# Designing a minibinder against MsrA

The target is peptide methionine sulfoxide reductase MsrA.

Target sequence: MPLHPDHAPQGRDTPLPISGTHLVNGQAMQPPWPEGMEEIVLGLGCFWGAERLFWELPGVHVTAVGYAGGVTPNPTYEETCSGRTGHAEVVRVVFDPRRVDLETLLRVFWEAHDPTQGHRQGNDIGSQYRSIILTTTPGQREAAERSREAYGEALSRSGTGPVTTEIEPLEAFYYAEEYHQQYLAKNPGGYCGLKGTGVSCPIG

Starting binder: DEIKEEYRDFLKYLAEKMSSEYLINIFEDIYKLKKEGKLTKENLFELKKKYKEISGKNFEIFVGIVKNDEELYKFLIEELKSR

A model of the two together, with the target as the first chain:
């Protein structure tokens, strides 16, 4: 369903409140980031598993879950679930490129979910669960596009596809509610819907 | 507090889609499992089959509330009952 601006929730001017520090690694949850850090924002289904996937990688400085790729400013979880905001569930990944390269993050991204499912991820139905890469530099966009082509070709050879992943510049990242942040650290046996295709990504 | 408000807003949204009674039943069934020492993945999987309208992700939010914050659970159950 295309978004109609007059039908999107209004949202709000102020961010939803979150704790200032990451539960797992103690890093500040909000900018400014330490010098030299890069940021990329990734949607690959439910953001609970996505955040854990990336905070566990050496070289990732901090993660946060949120909403991006749509229109409503500072949306709530229920607004996002309505499908009227245009947002995807995403993880903000702040990383040290001296310790982990972008291609590694992209390989982890591609291999962790099924990027051919359009407006769902597994049993999680809705446009908020779509595969999306939101980039902060032109170099990131170029790398993301190359990786999508490479992974799409690998999927095609295995009889799956096409890739539905959107790639766009990041316009705004909106923090999700505190109870969503580091959800799987707070709830170790909780739901994780991440399941890849079984196809290796041939990059990096 | 702000955490209670966020959960209240979430529950109001779900209650409009599925009813307060449906949500109360989910909460109370999870709480019963907790009090009986039966809050296991296997028992939660079987319990979820009883409640087909709620998504798996949203069901897990209820589990998290009951498991981790009994005071919040009690607050939210009373909010649902007062509607």
């Amino acid at each position: 369903m295309p978004l109609h601006p007059d039908h999107a929730p209004q949202g709000r001017d102020t961010p939803l409140p979150i704790s200032g520090t990451h539960l797992v690694n103690g890093q500040a949850m909000q900018p400014p980031w330490p010098e030299g850090m890069e940021e990329i924002v990734l949607g690959l289904g439910c953001f609970w598993g996505a955040e854990r996937l990336f905070w566990e990688l050496p070289g990732v400085h901090v993660t946060a879950v949120g909403y991006a790729g749509g229109v409503t400013p500072n949306p709530t979880y229920e607004e996002t679930c309505s499908g009227r905001t245009g947002h995807a569930e995403v993880v903000r990944v702040v990383f040290d490129p001296r310790r982990v390269d972008l291609e590694t993050l992209l390989r982890v991204f591609w291999e962790a979910h099924d990027p051919t499912q359009g407006h769902r991820q597994g049993n999680d139905i809705g446009s908020q669960y779509r595969s999306i890469i939101l980039t902060t530099t032109p170099g990131q966009r170029e790398a993301a596009e190359r990786s999508r082509e490479a992974y799409g070709e690998a999927l095609s050879r295995s009889g799956t596809g096409p890739v539905t992943t959107e790639i766009e510049p990041l316009e705004a990242f909106y923090y999700a509610e505190e109870y969503h942040q580091q959800y799987l650290a707070k709830n170790p046996g909780g739901y994780c819907g991440l399941k890849g295709t079984g196809v290796s990504c041939p990059i990096g | 507090d702000e955490i209670k408000e966020e959960y209240r807003d979430f529950l109001k949204y779900l209650a409009e889609k599925m009813s307060s009674e449906y949500l109360i039943n989910i909460f109370e069934d999870i709480y019963k499992l907790k009090k009986e020492g039966k809050l296991t993945k296997e028992n939660l999987f079987e319990l979820k089959k009883k409640y087909k309208e709620i998504s798996g992700k949203n069901f897990e939010i209820f589990v998290g509330i009951v498991k981790n914050d009994e005071e919040l659970y009690k607050f939210l159950i009373e909010e649902l009952k007062s509607r």

All structures and binding outcomes here are computed predictions, and none has been measured in an experiment.

## Binder helices 1 and 4 against the target

If we swap in Glu6→Lys, is the binder predicted to hold onto the target any differently? Yes, it loses hold, so the starting design remains our baseline, the best design so far. In binder helix 1, Glu6 lies against the target's Glu177 and Tyr179. A positive charge might seem a better neighbour for Glu177, but the lysine variant has no reliable bound arrangement, so its contacts cannot explain the loss.

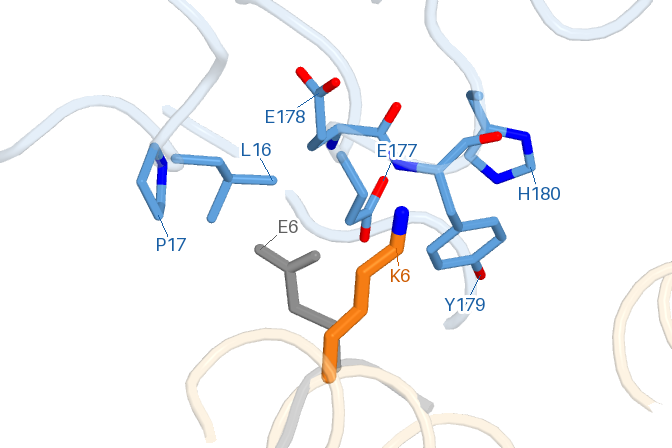
Glu6→Lys overlaid on the baseline pose, with the old side chain in gray, the new one in orange, and target residues including Glu177 and Tyr179 in blue. The close-ups each come from a single predicted structure, whose polar contacts are dashed; some don't hold up in repeat predictions, and the text doesn't count them.

Good or bad for predicted binding: Glu60→Asn? Very good, and this variant becomes the baseline. Glu60, in binder helix 4, makes a backbone hydrogen bond to target Tyr183 and rests against Tyr191. Asparagine keeps these contacts, adds hydrogen bonds to Tyr183 and the backbone of Tyr191, and also meets the target's Trp48 and Gly190. Its shorter, neutral amide can donate as well as accept hydrogen bonds, which probably suits this patch of aromatic rings and loop backbone.

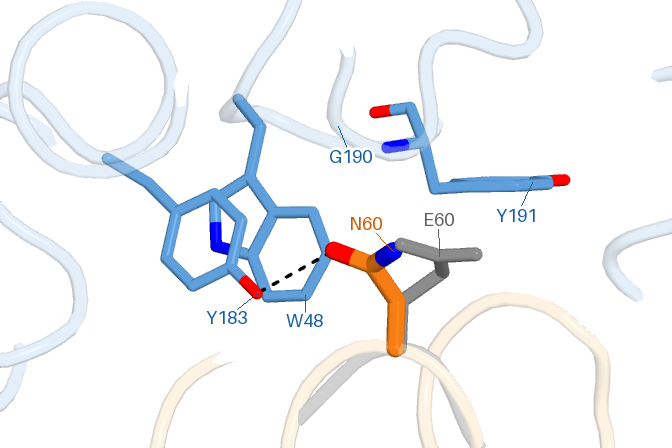
Glu60→Asn beside target Trp48, Tyr183, Gly190 and Tyr191.

Might the Lys57→Gln variant be expected to bind more poorly? Yes, much poorer binding is expected, and the baseline stands. From helix 4, Lys57 nestles among the target's Cys46, Trp48, Tyr77, Tyr129 and Tyr191 and forms a salt bridge with Glu89. With glutamine, the binder cannot be placed with confidence. A neutral side chain cannot make that salt bridge, which is a likely part of the cost.

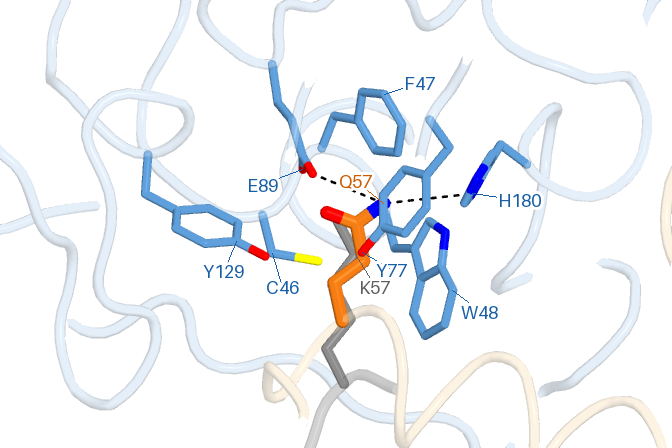
Lys57→Gln among target residues including Trp48, Tyr77, Glu89 and Tyr129.

## Around the target helix bearing Tyr77 and Glu78

If we make Tyr13→Met, do we lose predicted affinity? Yes, it falls, so we keep tyrosine. Either side chain at this helix 1 position touches target Glu78 and Cys81, although in the variant binder Lys57 loses contact with target Tyr129. The broad, rigid ring may seat the binder better than flexible methionine does.

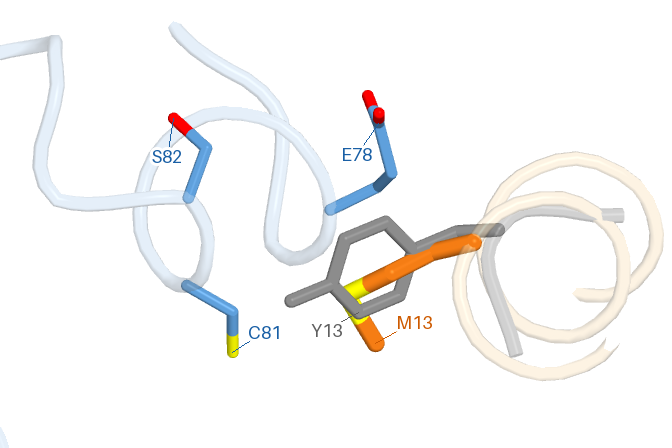
Tyr13→Met beside target Glu78, Cys81 and Ser82.

Does swapping in Asn58→Ala alter the binder's modelled hold on the target? Yes, it weakens greatly, and the change is dropped. Asn58, in helix 4, hydrogen bonds to target Tyr77, whereas the alanine variant yields no trustworthy complex. A methyl group cannot supply that bond, which suggests that the amide helps position the binder on the tyrosine.

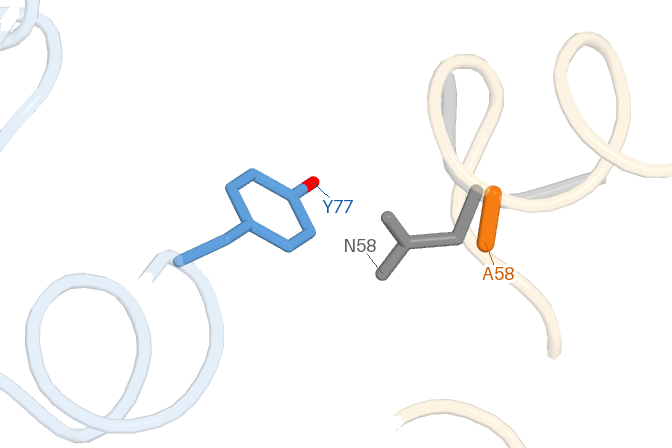
Asn58→Ala next to target Tyr77.

Is Asp9→Arg good or bad for computed binding? Good, and it joins Asn60 in the baseline. Asp9, in helix 1, puts a negative charge close to the target's negative Glu78. Arginine instead forms salt bridges with target Glu78 and Glu177 and leans on Thr76. Turning repulsion into attraction probably accounts for the gain. Elsewhere, binder Asn68 picks up a hydrogen bond to the backbone of target Lys186.

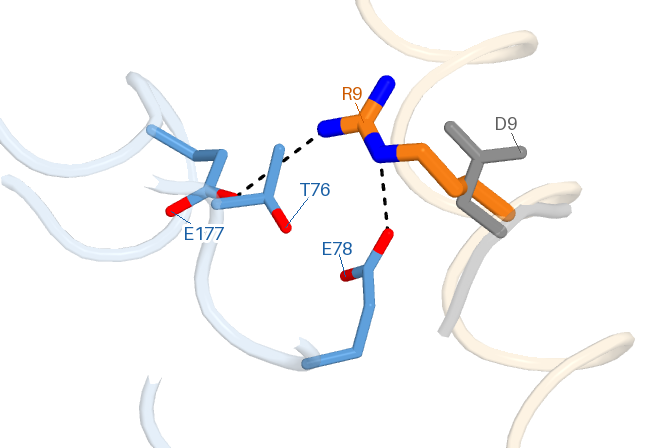
Asp9→Arg with target Thr76, Glu78 and Glu177.

Might we expect Lys57→Tyr to bind more poorly? Yes, far more poorly, so lysine stays. Tyrosine could look at home beside the target's Trp48, Tyr77 and Tyr191, yet no dependable binding position emerges. Its ring may be too bulky for the space that lysine threads through, and it brings no positive charge to target Glu89.

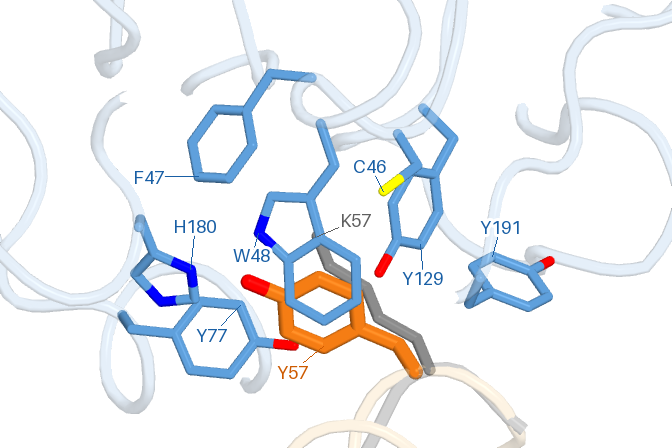
Lys57→Tyr overlaid on the baseline pose, among target residues including Trp48, Tyr77 and Tyr191.

If we make Arg9→Ile, does predicted affinity drop? Yes, steeply, and we retain arginine. Isoleucine still touches target Glu78, but the salt bridges to Glu78 and Glu177 disappear, along with the Thr76 contact. Nonpolar packing appears to be a poor substitute for charge pairing on this acidic patch.

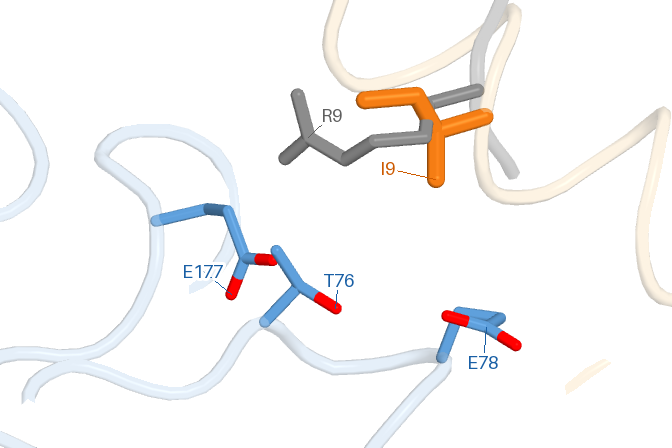
Arg9→Ile near target Thr76, Glu78 and Glu177.

## Binder helices 4 and 5

If we swap in Phe75→Glu, is the binder expected to hold on any differently? Yes, it holds on better, and the baseline now carries Glu75 alongside Arg9 and Asn60. Neither side chain at this helix 5 position makes lasting contact with the target, and binder Asn68 actually loses its hydrogen bond to the backbone of target Lys186. The contacts do not explain the gain, though an effect on the binder's own fold or surface is possible.

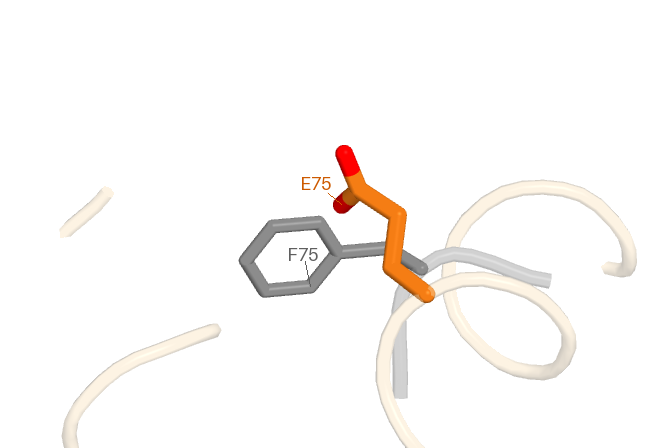
Phe75→Glu, with no target residue near enough to be drawn.

Good or bad for predicted binding on this baseline: Lys57→Gln? Very bad, as before, and it is set aside. Lysine still sits in the target's aromatic pocket, paired with Glu89, while glutamine again leaves the binder's placement uncertain. The changes at binder positions 9 and 75 evidently do not compensate.

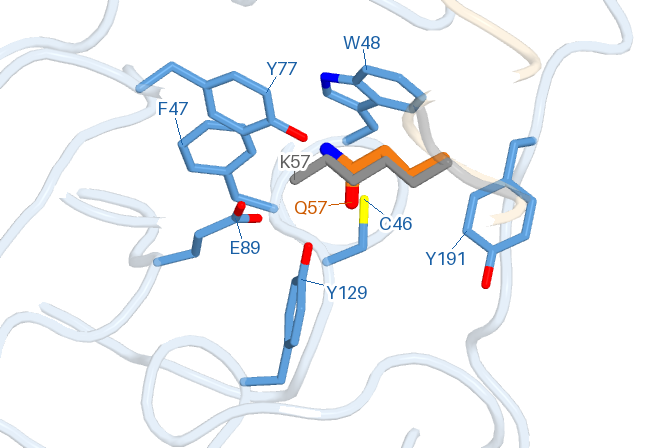
Lys57→Gln overlaid on the baseline pose, with target residues including Trp48, Tyr77, Glu89 and Tyr191.

Might the Lys57→Arg variant be expected to bind more poorly? Yes, by a wide margin, so the baseline is unchanged. Arginine preserves the salt bridge to target Glu89 and most of the packing, reaches Phe47, and hydrogen bonds to Tyr129 where lysine rested against it. Binder Asn68 even regains its bond to the backbone of target Lys186. These contacts do not account for the loss. Charge alone is apparently insufficient, and the pocket may fit lysine's compact tip better than arginine's broad, flat one.

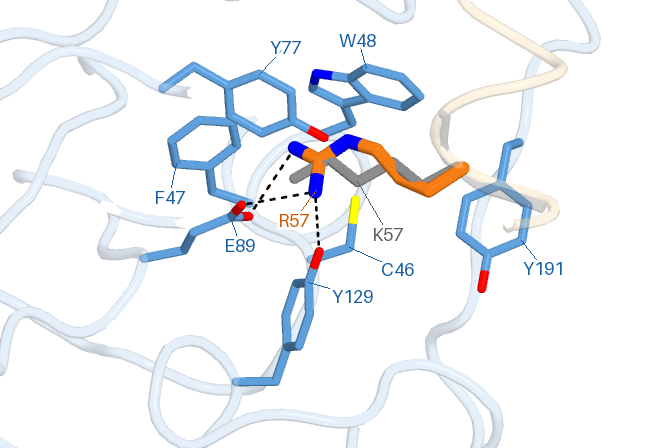
Lys57→Arg among target residues including Phe47, Trp48, Glu89 and Tyr129.

If we make Asn68→Thr, do we lose modelled affinity? Yes, a great deal, and asparagine stays. In helix 4, Asn68 hydrogen bonds to Asn187 in a target loop, while the threonine variant has no convincing bound structure. Threonine is also polar, but its shorter, branched side chain may lack the reach or geometry for that bond.

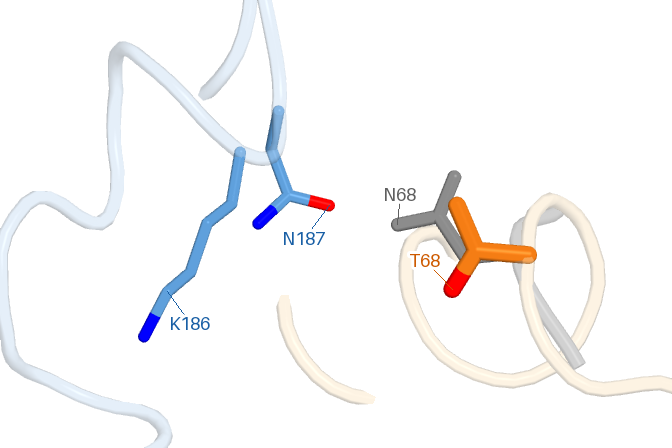
Asn68→Thr overlaid on the baseline pose, beside target Lys186 and Asn187.

## The target's acidic patch and aromatic pocket

With Arg9→Glu swapped in, is the predicted hold any different? Yes, it is far weaker, and the change is not kept. Arginine's salt bridges to target Glu78 and Glu177 give way to a glancing contact with Glu78. Binder Lys57 also loses touch with target Tyr129, as does binder Ile61 with target Tyr77. Repulsion between like charges may be unsettling the wider interface.

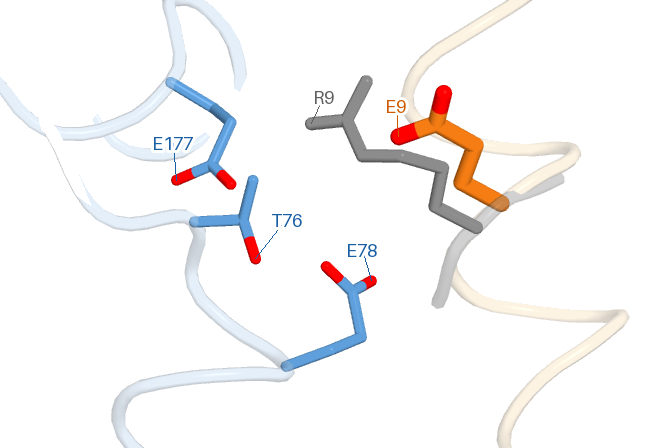
Arg9→Glu near target Thr76, Glu78 and Glu177.

Is Lys57→Asn good or bad for computed binding? Very bad, so the baseline keeps lysine. With asparagine, no reliable picture of the complex emerges. Short and neutral, it is probably unable to match lysine's packing in the target's aromatic pocket, and it has no charge to pair with target Glu89.

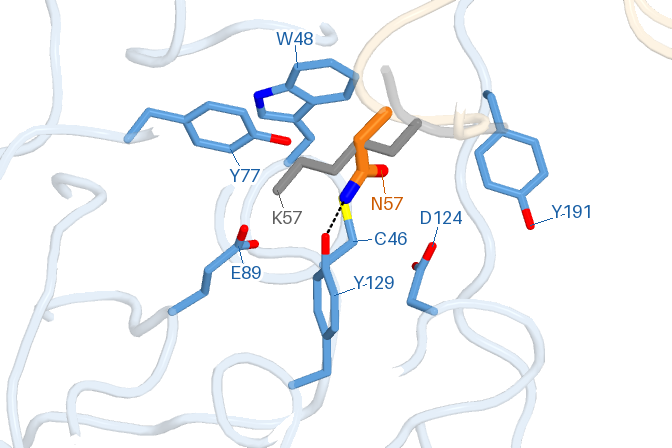
Lys57→Asn among target residues including Trp48, Tyr77, Glu89 and Tyr129.

Should we expect poorer binding from Tyr13→Val? Yes, much poorer, so tyrosine remains. Valine touches target Glu78 but no longer reaches Cys81, and binder Arg9 loses its packing against Glu78 and its salt bridge to target Glu177. Since the longer methionine keeps the Cys81 contact and costs less against its own baseline, reach probably matters here. Valine's lower preference for helices may also contribute.

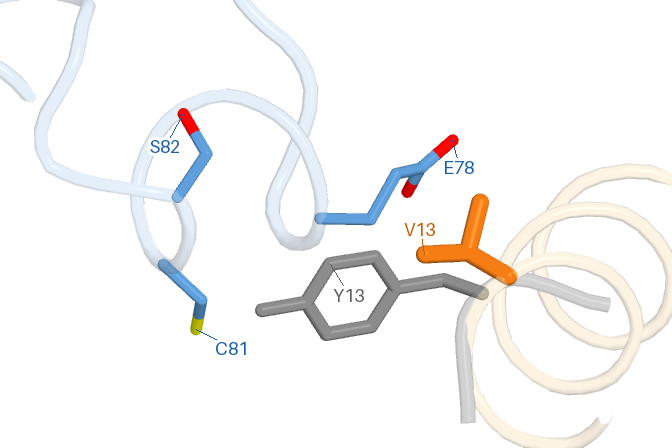
Tyr13→Val beside target Glu78, Cys81 and Ser82.

## The whole interface

The best design overall carries Asp9→Arg/Glu60→Asn/Phe75→Glu. It is predicted to bind far better than the starting design, and its interface is modelled with confidence.

Final binder: DEIKEEYRRFLKYLAEKMSSEYLINIFEDIYKLKKEGKLTKENLFELKKKYKEISGKNFNIFVGIVKNDEELYKELIEELKSR

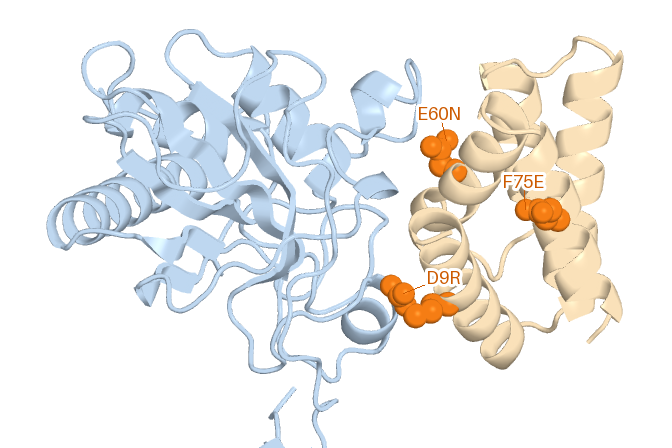
The final complex, with the target in pale blue, the binder in pale orange, and the side chains from Asp9→Arg/Glu60→Asn/Phe75→Glu as orange spheres.

The predictions favor an interface carried by binder helices 1 and 4. In helix 4, they call for lysine at position 57, reaching between the target's aromatic rings to Glu89. Glutamine, asparagine, tyrosine and even arginine all do far worse, so both charge and shape seem to matter. Asparagines at binder positions 58, 60 and 68 supply hydrogen bonds to target Tyr77, to Tyr183 and the Tyr191 backbone, and to Asn187, respectively. Alanine at 58, glutamate at 60 and threonine at 68 are all strongly disfavored.

In helix 1, the predictions favor a long, positive side chain at position 9, where arginine bridges target Glu78 and Glu177, and argue against an acidic residue or isoleucine there. Position 13 does best with tyrosine's large ring against target Glu78 and Cys81, less well with methionine and poorly with short valine. Positive charge is not welcome everywhere near the acidic patch, since glutamate beats lysine at binder position 6. Away from the interface, the predictions prefer glutamate to phenylalanine at binder position 75, for reasons the contacts do not reveal.